Researcher: The target is an ESX-1 secretion-associated protein from Mycolicibacterium sp. GF69, with this sequence: MTLNLEELKKWPPEIADLAQAARDAAANHTDSADFYRSLMRVSTWEGRGAQAAMSAMETSAGDHEAVAENLGRVAATMELVHQDAEDLSRRDDQAHTRRCRHTAGGGRQ

The starting design is a 63-residue minibinder: MSDWLRRGMRKLRRIEERGLSKSEQIAAFIEMLAEMLKDDEISEQDRDRLEEIEDAFKEELRS

This is the structural model for those sequences.
Amino acid sequence: MTLNLEELKKWPPEIADLAQAARDAAANHTDSADFYRSLMRVSTWEGRGAQAAMSAMETSAGDHEAVAENLGRVAATMELVHQDAEDLSRRDDQAHTRRCRHTAGGGRQ
Amino acid sequence: MSDWLRRGMRKLRRIEERGLSKSEQIAAFIEMLAEMLKDDEISEQDRDRLEEIEDAFKEELRS
């Protein structure tokens, strides 16, 4: 598998897009959890049917929230990878700047 | 946000605003869930859960 230089220069934006996709997916799961919690809040009745419904809603809200939390961690990881990729690019630019700074007098940092 | 959630949340808020009696509110929620279940966007797991909730509300309405 061979990547050309032009493809490698595109990795930082691609990682950012993946992080945003994970954030969007997490938000969708949070929205789903909010629906079930809202239904729980307004379903104030007592009874065997009401208890069964409440249990199902609580389980669904919890499941969606757990997925949202996992996707948030994935997004956070991708954001760190994105920052590292941008830092690498900045380091390459700084190699050129460091050469100029070194010749311009040495003491100024 | 998915369309089925947006429509469901809107219906939920409208039912809440009406100040219905217990049996009227349960009947409205059953109707809301039946409409949501017609949407093919929802996952199989959410479909199964909404069906479970609908059945539980139907049992509560009969009791």

How does it sit?

Modeller: Every structure and outcome here is a computed prediction, with nothing measured experimentally. The binder's first helix lies along the target's Phe35, Leu39 and Val42. Its second meets Trp45, on a target loop. Its third runs from the target's Tyr36 and His64, past Met57, to the backbone around Gly49. This design is our initial reference.

Researcher: Take I53L. The binder's Ile53 rests against the target's Tyr36 and Met57.

Modeller: The candidate scores below the reference. Leu53 keeps those partners and reaches the target's Ala53 and Ala56, but the binder's Gln25 leaves Trp45. Leucine's different branching may disturb the fit despite adding contacts.

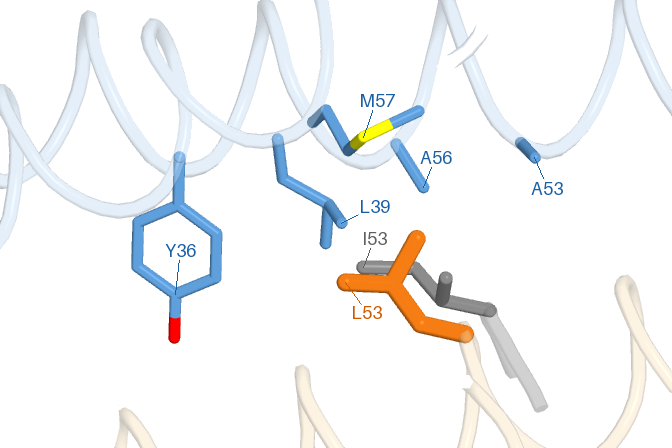
I53L near the target's Tyr36 and Met57, with the old side chain gray, the new one orange and target residues blue. Each close-up shows one of several predicted models, with close polar atoms joined by dashes; some don't hold up in repeat predictions, and the text doesn't count them.

Researcher: What about I53L with E16D, I26V and E59P? The binder's Glu16 forms a salt bridge with the target's Arg41 and touches Val42, Ile26 meets Trp45, and Glu59 grazes Arg48.

Modeller: Predicted binding is far weaker, and the model cannot place the binder reliably. Proline disrupts helices, making Pro59 a suspect, though the mutations cannot be separated.

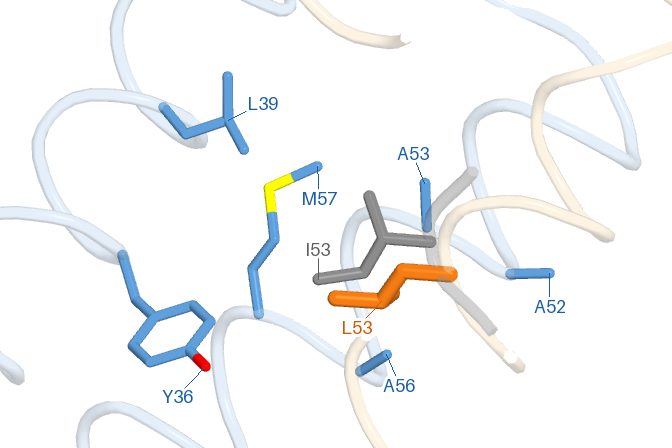
I53L, overlaid on the earlier pose, near the target's Tyr36 and Met57.

Researcher: And L5F, Q25F, R49L and L50M? The binder's Leu5 touches the target's Asp31, Ser32 and Phe35. Gln25 hydrogen-bonds to Trp45, Arg49 hydrogen-bonds to Ser60, and both Arg49 and Leu50 lean on Tyr36.

Modeller: This is a much poorer predicted binder, with no dependable pose. Added bulk or lost polar groups could be responsible.

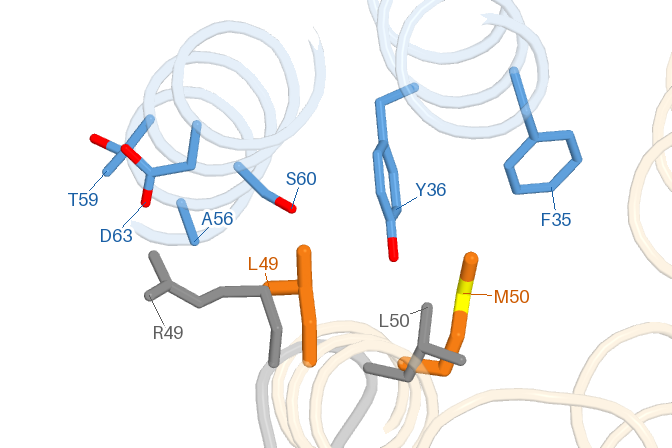
R49L and L50M near the target's Tyr36, Ser60 and Asp63.

Researcher: Suppose E16D comes with D46H, A56E and F57Y. The binder's Asp46 hydrogen-bonds to the target's Tyr36 and His64. Its Ala56 faces the target's Ala52 and Ala53, and its Phe57 meets Trp45, Ala53 and Met57.

Modeller: The predicted effect is strongly negative, leaving the pose uncertain. Putting a charge and a hydroxyl against that nonpolar patch may be costly, as may replacing Asp46.

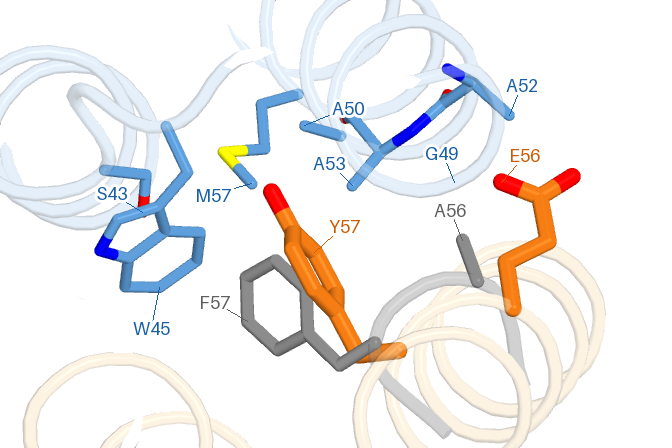
F57Y and A56E, overlaid on the earlier pose, near the target's Trp45, Ala53 and Met57.

Researcher: What does K22E do alone? The binder's Lys22 lies against the target's Trp45.

Modeller: Predicted binding is essentially unchanged, so the reference stays. Glu22 still touches Trp45, suggesting that the side chain's carbon stem matters more than its charge.

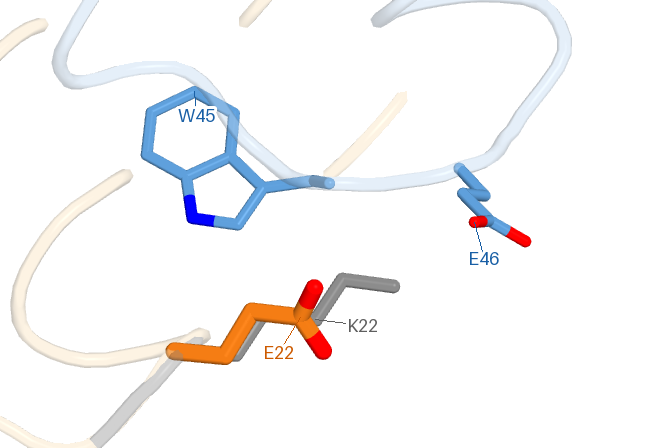
K22E beside the target's Trp45 and Glu46.

Researcher: Consider K22R, F29Y, A56E and F57P. The binder's Phe29 covers the target's Leu39, Val42 and Trp45, while Lys22 and Phe57 also meet Trp45, and Ala56 faces the target's alanines.

Modeller: By the model, it is far less likely to bind, and no trustworthy pose emerges. Pro57 removes an aromatic contact and probably distorts the helix, but any of these mutations could contribute.

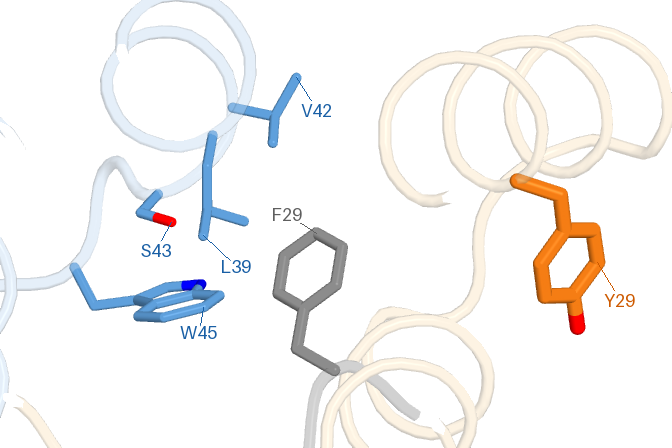
F29Y, overlaid on the earlier pose, near the target's Leu39, Val42 and Trp45.

Researcher: How about just A56R, where the binder's alanine sits against the target's Ala52 and Ala53?

Modeller: It scores far below the reference, without a reliable placement. Here one mutation is enough. The helices probably approach too closely to accommodate a long, charged side chain.

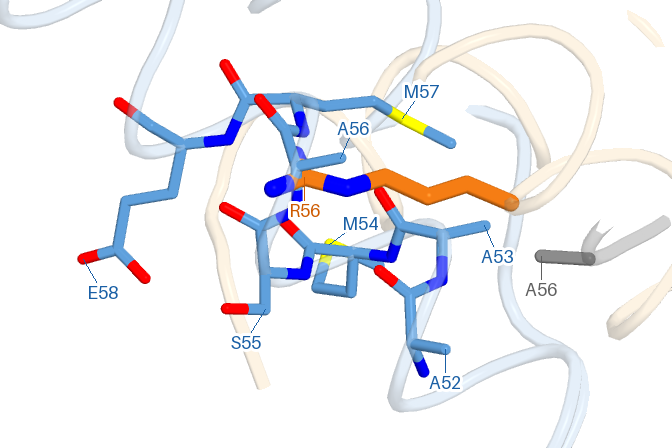
A56R, overlaid on the earlier pose, near the target's Ala52, Ala53 and Ala56.

Researcher: What of S2N, L5F, K22H and I53T? The binder's Ser2 has no lasting partner. Leu5 lies by the target's Phe35, Lys22 by Trp45, and Ile53 by Tyr36 and Met57.

Modeller: Predicted binding is much weaker. Asn2 brushes the target's Asn28, Phe5 trades Asp31 for Tyr36, His22 hydrogen-bonds to Thr44, and Thr53 retains only Met57. The binder's Gln25 leaves Trp45, and the Arg41 salt bridge goes. Reduced cover over Trp45 and around binder position 53 may explain it.

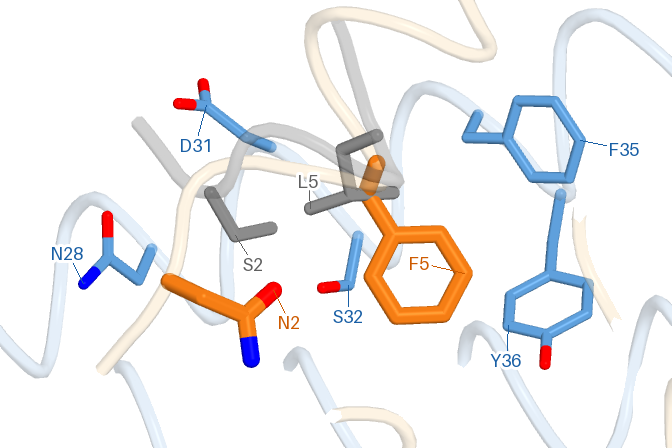
L5F and S2N near the target's Asn28, Phe35 and Tyr36.

Researcher: And L12E, E16K, R49K and A56V? The binder's Leu12 nestles against the target's Ser38, Leu39 and Val42. Glu16 pairs with Arg41, Arg49 meets Tyr36 and Ser60, and Ala56 faces Ala52 and Ala53.

Modeller: The predicted effect is heavily negative, and the pose is unresolved. Plausibly, Glu12 buries a charge, Lys16 repels the target's Arg41, or Val56 crowds the opposing helix.

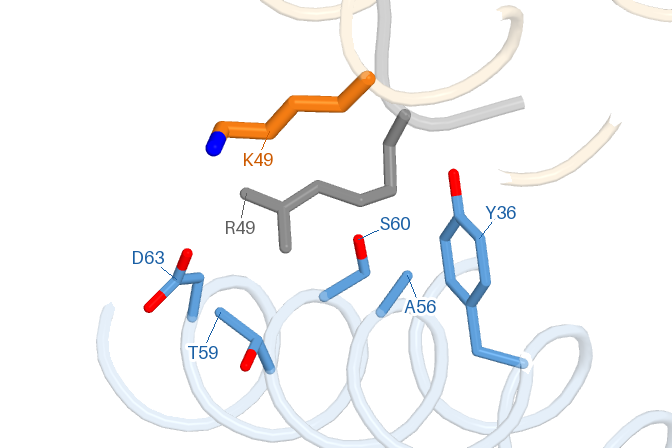
R49K, overlaid on the earlier pose, near the target's Tyr36, Ser60 and Asp63.

Researcher: What happens with A56G, removing the binder's methyl group beside the target's Ala52 and Ala53?

Modeller: This is a better predicted binder and becomes the reference. Gly56 only skims the target's Gly49, Ala50 and Ala53. The binder's Glu60 gains a hydrogen bond to the backbone of the target's Gly47, while Gln25 loses its hydrogen bond to Trp45. Glycine usually destabilizes helices, but here it may let the chains settle closer, consistent with the poor showing of candidates carrying larger residues.

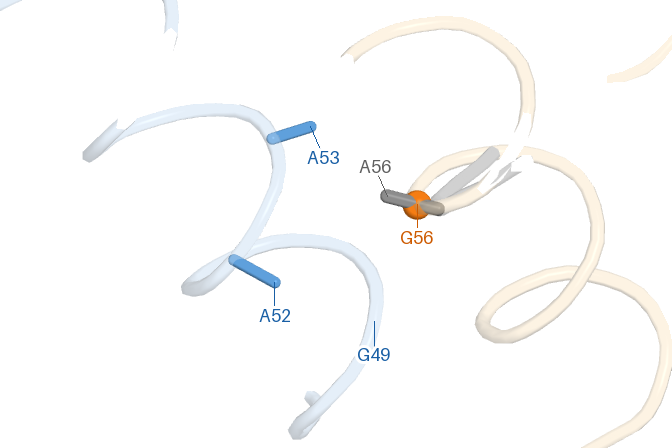
A56G opposite the target's Gly49, Ala52 and Ala53.

Researcher: With Gly56 in place, what about M9K, I26L, F29L and E54K? The binder's Met9 touches the target's Phe35 and Ser38, Ile26 touches Trp45, and Phe29 spans Leu39, Val42 and Trp45. Glu54 has no regular partner.

Modeller: Predicted binding is stronger, and all four mutations enter the reference. Lys9 keeps Phe35, Leu26 keeps Trp45, Leu29 keeps Val42 and Trp45, and Lys54 stays clear of the target. The leucines may fit better around the tryptophan, but the contacts don't explain the gain, and no single mutation can take credit.

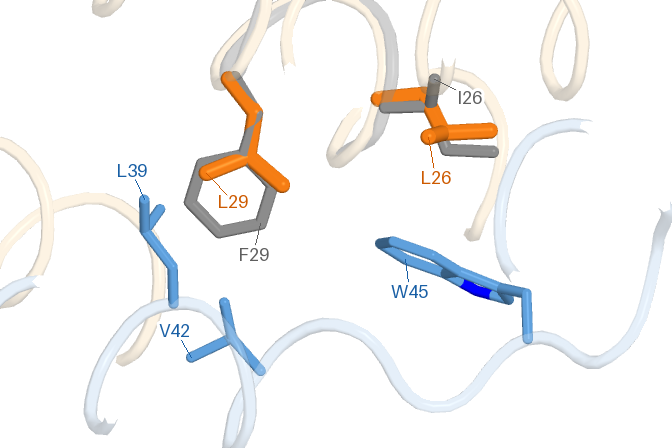
F29L and I26L near the target's Leu39, Val42 and Trp45.

Researcher: Take K9I, E16M, R49I and E59R. In this reference, the binder's Lys9 meets the target's Phe35, Glu16 pairs with Arg41, Arg49 touches Ser60 and pairs with Asp63, and Glu59 rests on Gly49.

Modeller: The candidate scores below the reference. Ile9 hardly reaches Phe35, Met16 keeps only Val42, Ile49 touches Tyr36 and Ser60, and Arg59 stays on Gly49. Losing both salt bridges may contribute, though neither loss is isolated.

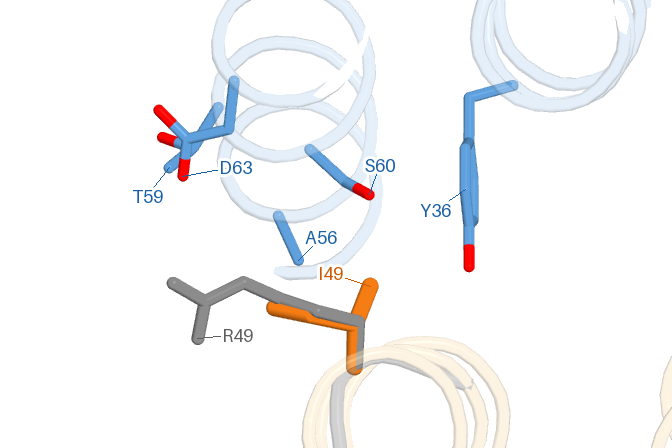
R49I near the target's Tyr36, Ser60 and Asp63.

Researcher: And E35D? The binder's Glu35 makes no sustained contact with the target.

Modeller: The predicted effect is neutral, and the reference stands. Asp35 also stays off the target, so shortening this acid probably changes little at the interface.

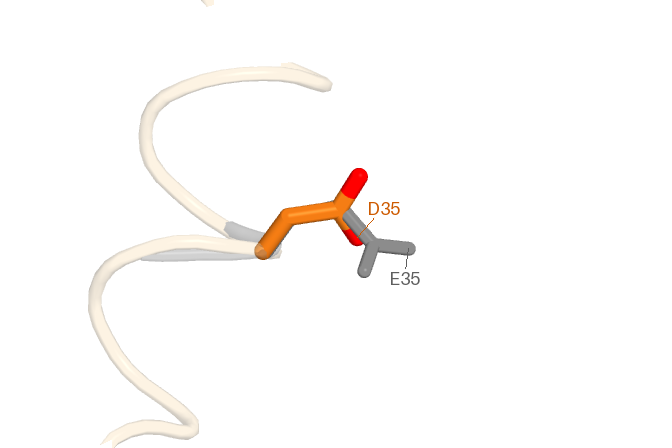
E35D, with no target residue near enough to draw.

Researcher: What about Q25S? The binder's Gln25 now just rests against the target's Trp45.

Modeller: The model makes it much less likely to bind. The binder adopts a different pose, with Ser25 against the target's Val67. Since the hydrogen bond was already gone, glutamine's length may be what helps hold the binder over Trp45.

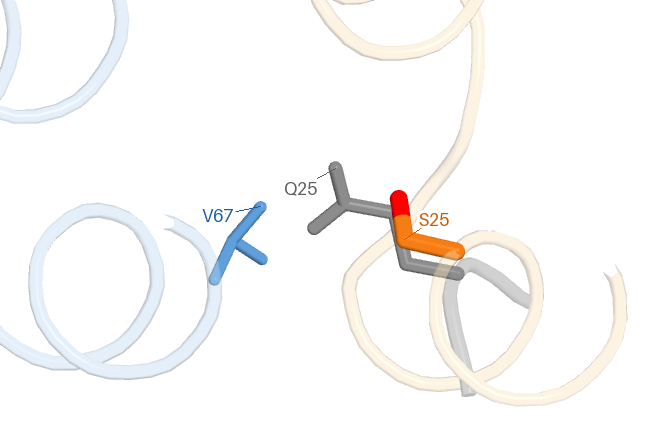
Q25S near the target's Val67, with the old binder overlaid on the new pose.

Researcher: Consider R49I, E52M, G56L and E60I. The binder's Arg49 pairs with the target's Asp63, Glu52 grazes Ala56, and Gly56 skims Ala53 and its neighbors. Glu60 touches Trp45 and hydrogen-bonds to the backbone of Gly47, Gly49 and Ala50.

Modeller: It is a far poorer predicted binder. Ile49 loses the salt bridge, Met52 remains marginal, and Leu56 presses on the target's Ala52 and Ala53. Ile60 stays nearby, but its side chain cannot accept hydrogen bonds. Losing that anchor while filling the tight gap seems a likely cause.

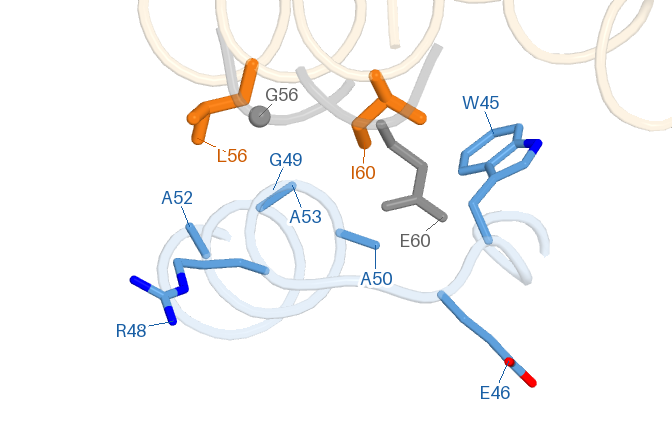
E60I and G56L near the target's Trp45, Gly49, Ala50 and Ala53.

Researcher: How do E16R, L26Q, L29Q and E52K fare? The binder's Glu16 pairs with the target's Arg41, Leu26 and Leu29 cover Trp45, Leu29 also meets Val42, and Glu52 grazes Ala56.

Modeller: Together they score far below the reference. Arg16 keeps only Val42, and Lys52 touches the target's Ala56. Gln26 still meets Trp45 and Gln29 hydrogen-bonds to it, but the binder's Lys22 and Gln25 lose it. Polar amides probably substitute poorly for leucines there, and Arg16 may repel Arg41.

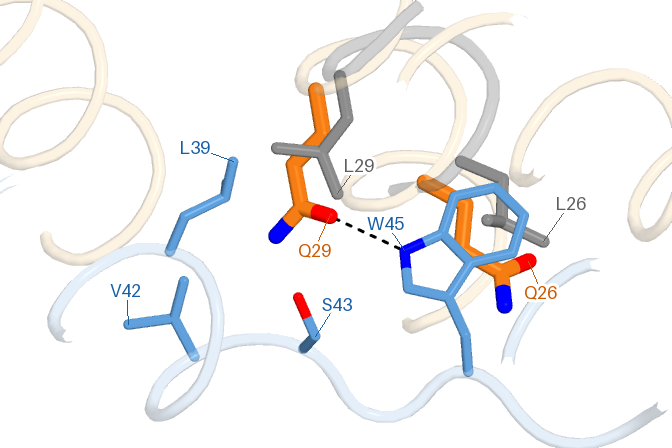
L29Q and L26Q near the target's Val42 and Trp45.

Researcher: And E16D by itself, shortening the binder residue that pairs with the target's Arg41 and touches Val42?

Modeller: Predicted binding is about the same, so Glu16 stays. Asp16 keeps Val42 but loses the salt bridge, which therefore seems dispensable in this design. That suggests the earlier candidates containing E16D suffered mainly from their other mutations.

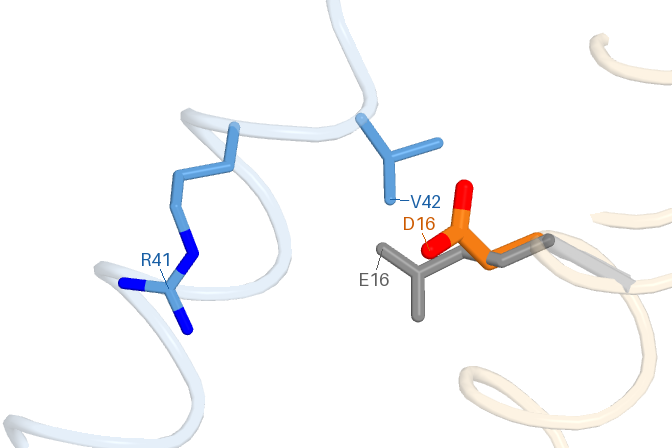
E16D beside the target's Arg41 and Val42.

Researcher: Which design comes out best?

Modeller: The one carrying M9K, I26L, F29L, E54K and A56G. It scores far above the start, with a confidently predicted interface: MSDWLRRGKRKLRRIEERGLSKSEQLAALIEMLAEMLKDDEISEQDRDRLEEIKDGFKEELRS

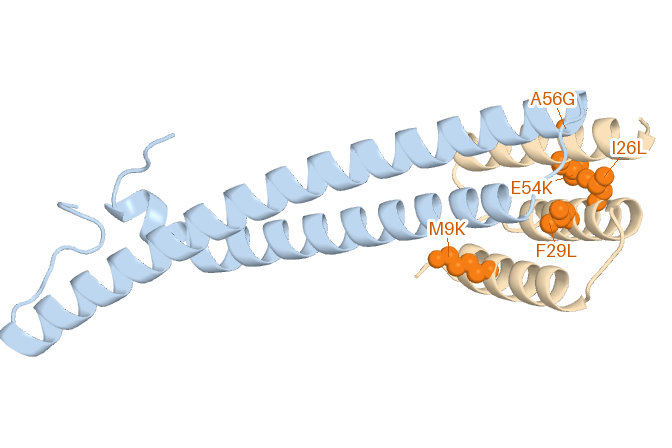
The whole final complex, with the target pale blue, the binder pale orange and side chains that differ from the start as orange spheres.

Researcher: What does this target want from a binder?

Modeller: The predictions favor nonpolar cover over the target's Trp45, supplied by the binder's Leu26, Leu29 and Phe57, with Gln25 alongside. The binder's Leu5 and Leu12 cover the target's Phe35, Leu39 and Val42, while Leu50 meets Tyr36, and isoleucine beats leucine at 53. Binder position 56 does best as glycine.

Among polar contacts, the favored design keeps the binder's Glu60 on the target backbone around Gly49, Asp46 on Tyr36 and His64, and Arg49 on Asp63, though none was changed alone. Binder positions 16, 22 and 35 each tolerate the single acidic replacement tried. The predictions argue against bulk at 56 and shortening Gln25 to serine, and, less certainly, against prolines in the third helix or polar replacements for the hydrophobic contacts.